The binder covered a surface of a Micromonospora peptidase inhibitor made of strands and loops, with a short aromatic-rich helix at one edge. The binder itself was a 63-residue minibinder that laid two helices across this surface. Nothing here was measured: the structures were predicted, and all binding outcomes were inferred from them.

Target sequence: MRHIGTTLAGLALVGTTVLAGAPAQAAAPATTDALALSCPSTGALCLYKDAGFLNILDVLNGSASLVNTNADNAVTSVRNRGTCAYKLYRNGDRSDSPITVGPRTEISNLGTFWGLQWNDSISYAQIWC

Starting binder: QNSHAENDRQEAYAEYMMGWLEKKLEGMDEDDPEREEAERMLEEYADMYEEARARKAAQAAAQ

Each design added one or more swaps to the running best, initially the starting binder, and replaced it only if predicted to be better.

## Design 1: W20L

The binder's W20, in helix 1, lay against the target's A85, P103 and W128. In the W20L variant, the predicted interaction with the target was weakened. Leucine kept only P103, probably because it was too small to span a patch that the broad indole ring had covered.

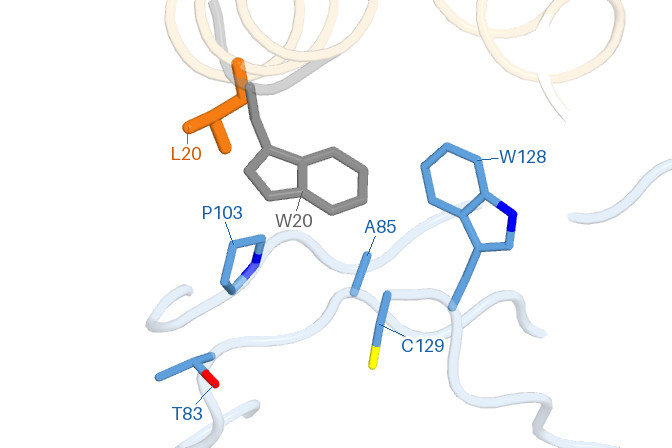
W20L near the target's A85, P103 and W128, with the old side chain gray, the new one orange and target residues blue. The close-ups each come from a single predicted structure, whose polar contacts are dashed; a bond that most other predictions lack is treated as absent in the text.

## Design 2: K24Q

The binder's K24, in helix 1, rested against the target's W128 and hydrogen-bonded to the backbone of C129. K24Q undermined the modelled interaction. Glutamine only grazed C129, suggesting that lysine's length, and perhaps its charge, suited this end of the target chain.

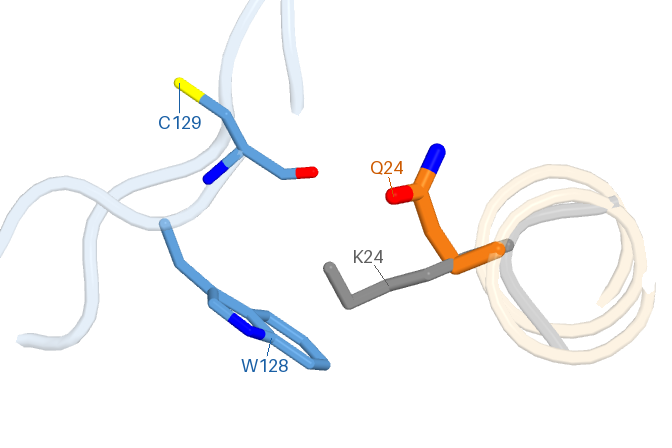
K24Q beside the target's W128 and C129.

## Design 3: R9E, Y13F, W20F

In binder helix 1, R9 brushed the target's F113 and W20 covered A85, P103 and W128. Y13 hydrogen-bonded to the target backbone at T100 and G102 and touched T105 and F113. The consequence for predicted complex formation was a large loss. No reliable pose emerged. Removing the tyrosine hydroxyl or shrinking the tryptophan could have been responsible, but no swap was isolated.

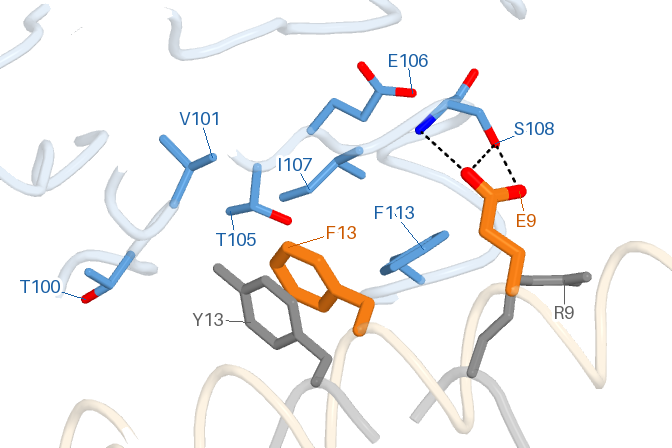
Y13F and R9E with the target's T100, T105 and F113.

## Design 4: M17R

The binder's M17, in helix 1, sat against the target's G102. Relative to the running best, M17R sharply reduced predicted binding. The complex could not be modelled with confidence. Glycine lets a neighbor come right up to the backbone, which probably left little room or water for a charged arginine.

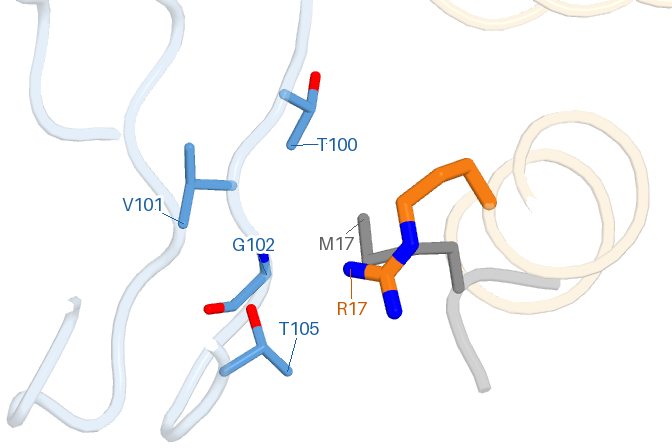
M17R near the target's V101 and G102.

## Design 5: Q10Y, L21M, M41R

The binder's Q10 touched the target's F113 and hydrogen-bonded to its backbone, while L21 met W128. M41, in helix 2, contacted the target's K87, P98, T100 and W128. The variant showed reduced predicted binding. Y10 added a hydrogen bond to the T112 backbone and M21 kept W128, but R41 lost K87 and T100. A positive charge near K87 may have been unfavorable, though the swaps could not be separated.

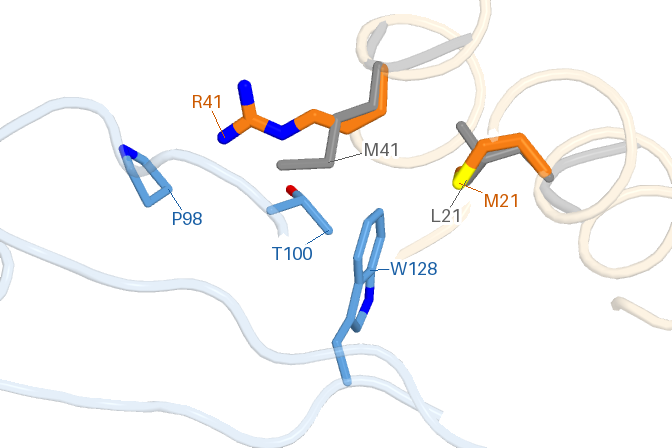
M41R and L21M near the target's P98, T100 and W128, with the old binder laid onto the new pose.

## Design 6: E6L, E34W, E37W

The binder's E6 skimmed the target's T112 and F113. In helix 2, E34 hydrogen-bonded to the target's W128 and E37 formed a salt bridge with K87. In this variant, the modelled interaction was greatly weakened. L6 made little contact. Both tryptophans reached K87, and W37 also met P98, T100 and W128, while the binder's M41 lost P98 and W128. Crowding and the removal of both acids near K87 were plausible causes.

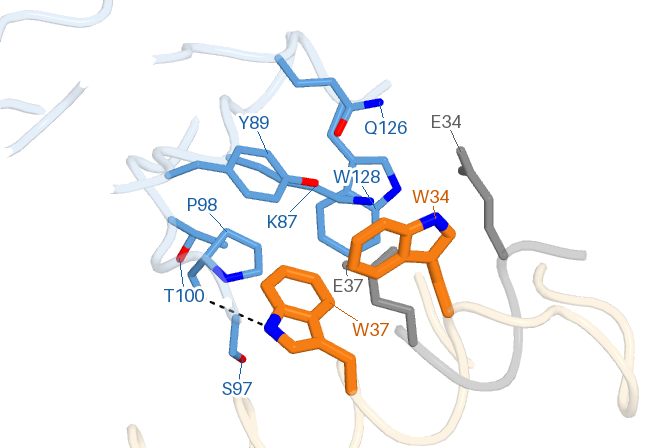
E37W and E34W near the target's K87, P98, T100 and W128.

## Design 7: Y16F

The binder's Y16, in helix 1, touched the target's T105 and hydrogen-bonded to the P103 backbone. Y16F reinforced the predicted interaction and became the running best. Phenylalanine lay against P103 and T105, and the binder's Y13 gained contacts with T100, V101 and W114. The hydroxyl seemed dispensable, although the gain may have come from neighbors settling differently.

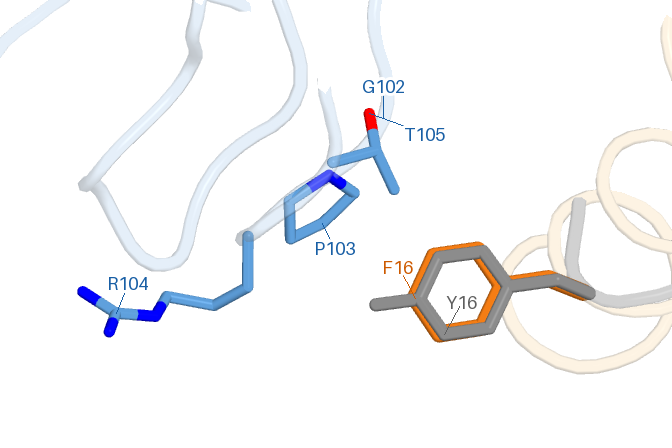
Y16F beside the target's P103 and T105.

## Design 8: E37Y

The binder's E37 made a salt bridge to the target's K87. E37Y brought a large loss in predicted complex formation. Tyrosine met K87, P98 and W128 and hydrogen-bonded to T100, but the pose shifted, costing the binder's E6 its hold on F113 and Y13 its bond to the T100 backbone. The binder's Y45 already engaged T100, so the two tyrosines may have competed.

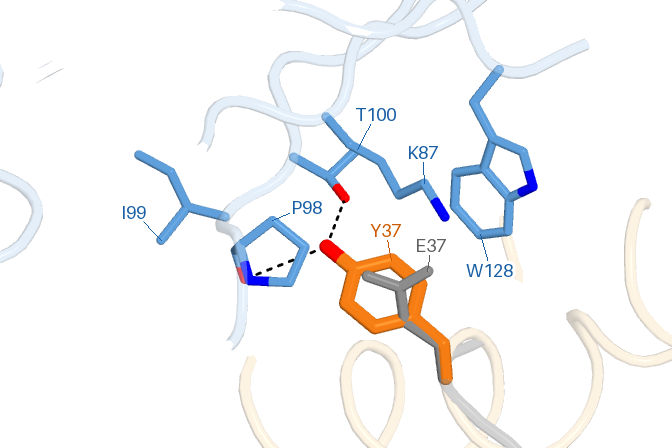
E37Y near the target's K87, P98, T100 and W128, with the old binder laid onto the new pose.

## Design 9: E6K, E37Y, A38S

In the running best, E6 touched the target's F113 and hydrogen-bonded to its backbone, E37 paired with K87, and A38 grazed W128. Together the swaps reduced predicted binding. K6 made only glancing contact and S38 nothing steady. Y37 met K87 and W128 without reaching T100, so it probably offered too little to offset the lost polar contacts.

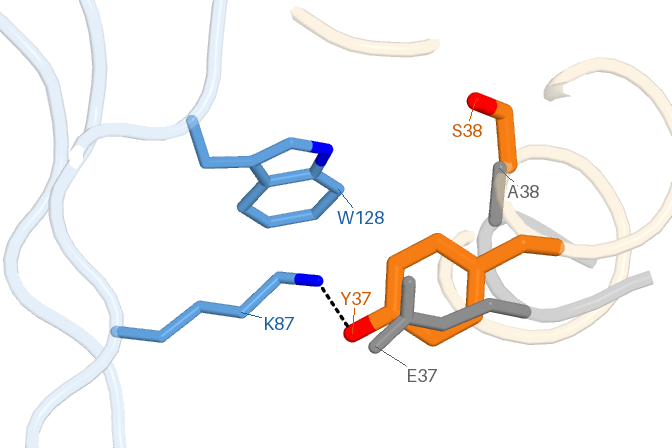
E37Y and A38S beside the target's K87 and W128.

## Design 10: N2E, E6V, M48W

The binder's N2, in the opening loop, brushed the target's T112, and E6 held F113. M48, in helix 2, lay against the target's F113 and W114. The variant showed lower predicted binding. W48 found no new partners, E2 had no steady contact, and V6 only skimmed T112. Losing the E6 hydrogen bond was one possible cause.

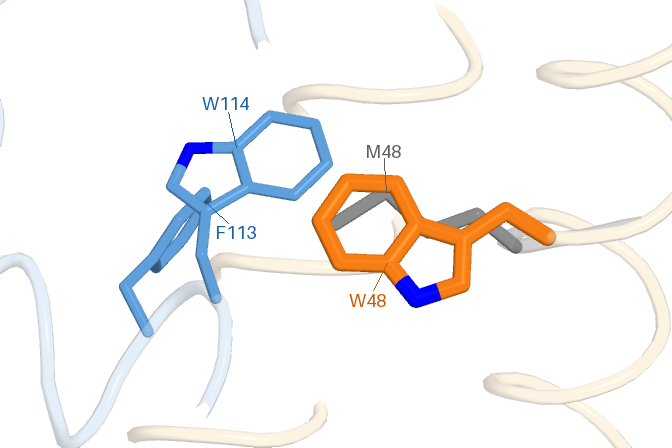
M48W beside the target's F113 and W114.

## Design 11: Q10I, Y45N, E50D

The binder's Q10 touched and hydrogen-bonded to the target's F113. In helix 2, Y45 hydrogen-bonded to the target's T100 and touched W114, while E50 had no lasting contact. In this variant, the predicted interaction was strengthened, and all three swaps entered the running best.

I10 kept a nonpolar contact with F113, N45 retained only W114, and D50 stayed clear of the target. The binder's E6 moved from F113 to T112, Y13 reached I107, and E34 gained a salt bridge to K87. The interface appeared to have resettled, with no single swap earning the credit.

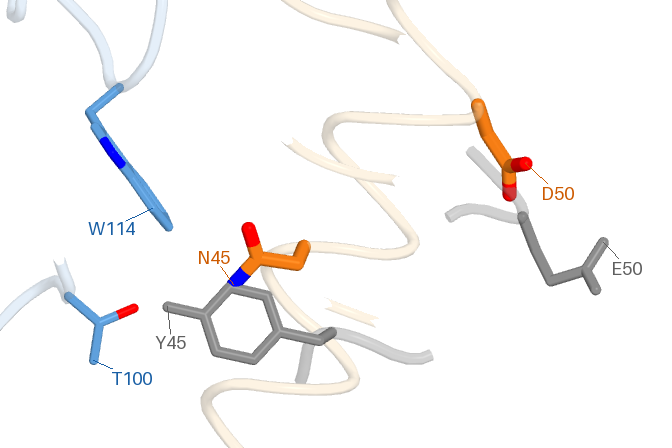
Y45N and E50D, with the target's T100 and W114.

## Design 12: E6D

The binder's E6, in helix 1, now touched and hydrogen-bonded to the target's T112. E6D undermined the computed interaction. Aspartate made no steady contact. It had the same charge but was one carbon shorter, so reach probably mattered.

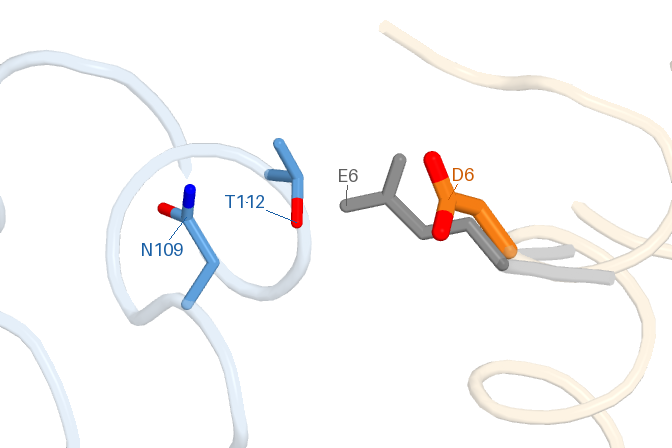
E6D near the target's N109 and T112.

## Design 13: R40Q

The binder's R40, in helix 2, hydrogen-bonded to the target's P98 backbone. R40Q made essentially no difference to predicted complex formation and was not kept. Glutamine merely brushed S97, suggesting that the lost bond had contributed little.

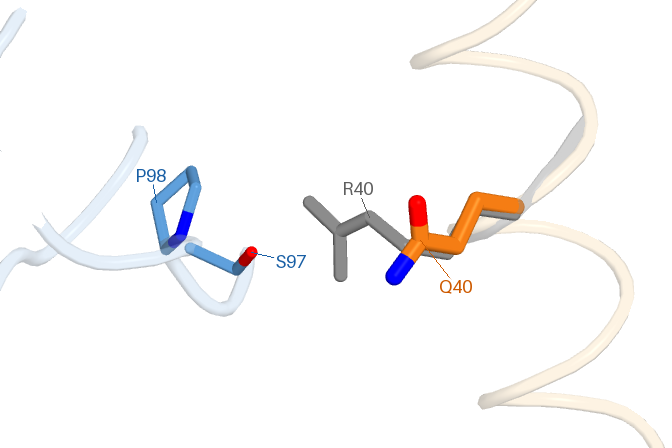
R40Q beside the target's S97 and P98.

## Design 14: N2Q, F16Y, R40Q

The binder's N2 grazed the target's T112, F16 rested against T105, and R40 bonded to the P98 backbone. These swaps sharply reduced predicted binding. Q2 still grazed T112, Y16 regained the P103 hydrogen bond, and Q40 had no steady partner. The pose shifted, and the binder's E34 lost K87 and W128. The local contacts did not explain that shift.

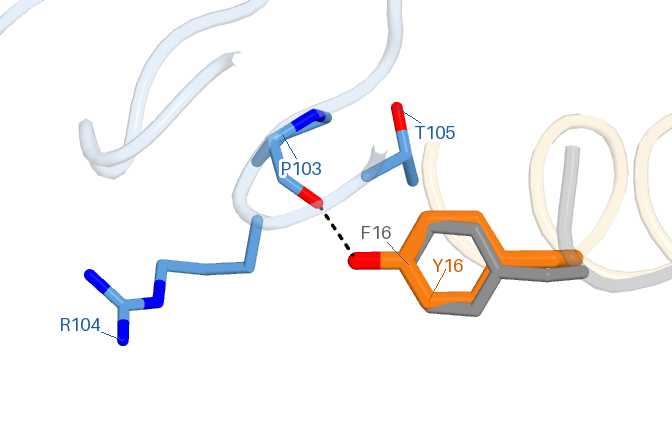
F16Y near the target's P103, R104 and T105.

## Design 15: E37Y

The binder's E37 lay against the target's K87 in a salt bridge, now with asparagine at binder position 45. The E37Y variant showed improved predicted binding and became the running best. Y37 contacted K87, P98 and W128 and hydrogen-bonded to both the side chain and backbone of T100, while the binder's M41 traded W128 for I99.

This swap had fared badly in design 8. The likeliest difference was that Y45N had freed T100, though Q10I and E50D had arrived with it. E34 also remained to pair with K87.

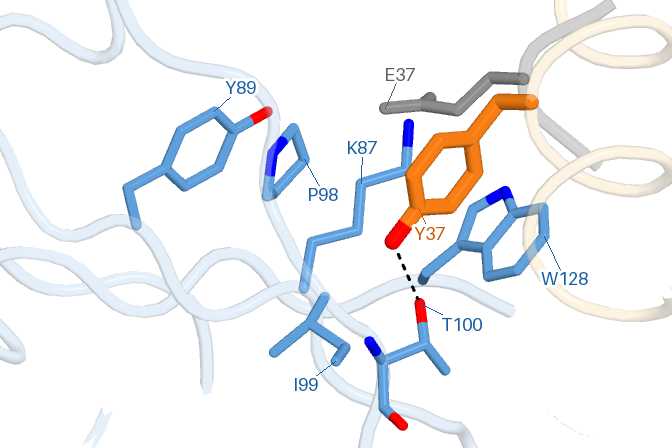
E37Y among the target's K87, P98, T100 and W128.

## Design 16: M48F

The binder's M48 lay against the target's F113 and W114. In the M48F variant, the predicted interaction was roughly preserved, and the swap was not kept. Phenylalanine retained W114 and exchanged F113 for I99, apparently an even trade of nonpolar contacts.

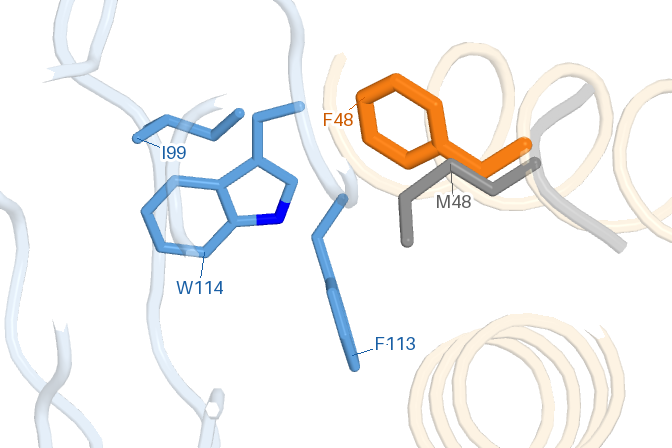
M48F near the target's I99, F113 and W114.

## Design 17: F16Y

The binder's F16 touched the target's P103 and T105. F16Y left the modelled interaction essentially undisturbed and was not kept. Tyrosine kept T105 and hydrogen-bonded to the P103 backbone. Given designs 7 and 14, the hydroxyl's effect probably depended on the rest of the interface.

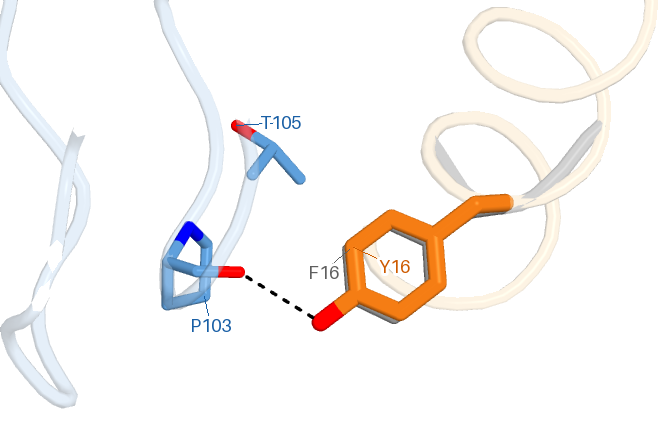
F16Y beside the target's P103 and T105.

## What the predictions favored

The overall best was design 15, carrying Q10I, Y16F, E37Y, Y45N and E50D. Its interface was modelled confidently, and its predicted binding was far better than the starting binder's.

Final binder: QNSHAENDRIEAYAEFMMGWLEKKLEGMDEDDPEREYAERMLEENADMYDEARARKAAQAAAQ

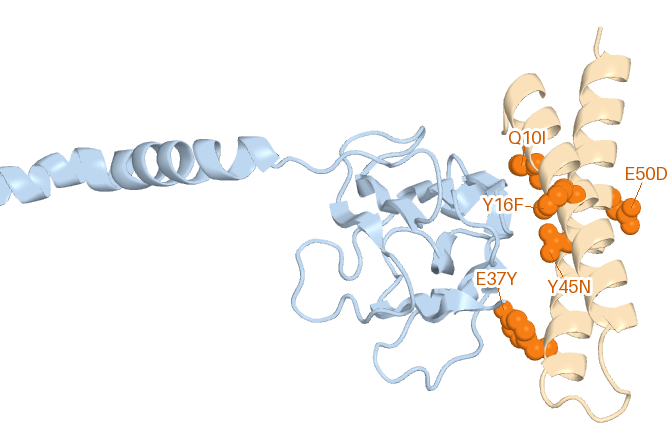
The final complex, with the target pale blue, the binder pale orange and the side chains that differ from the start as orange spheres.

On binder helix 1, the predictions favored a large aromatic at 20 over the target's A85, P103 and W128, an uncharged methionine at 17 against G102, and a long lysine at 24 reaching C129. Glutamate at 6 reached T112 where aspartate could not. Y13 bonded to the target backbone and I10 covered F113, though neither position was tested alone. Phenylalanine at 16 matched or beat tyrosine.

On helix 2, they favored an acid at 34 for the target's K87, nonpolar side chains at 41 and 48, and tyrosine at 37 bonding to T100, paired with a smaller residue at 45. The changes to avoid were shortening residues 6, 20 or 24, putting arginine against G102, and probably crowding two large aromatics around T100 or stripping both acids from beside K87.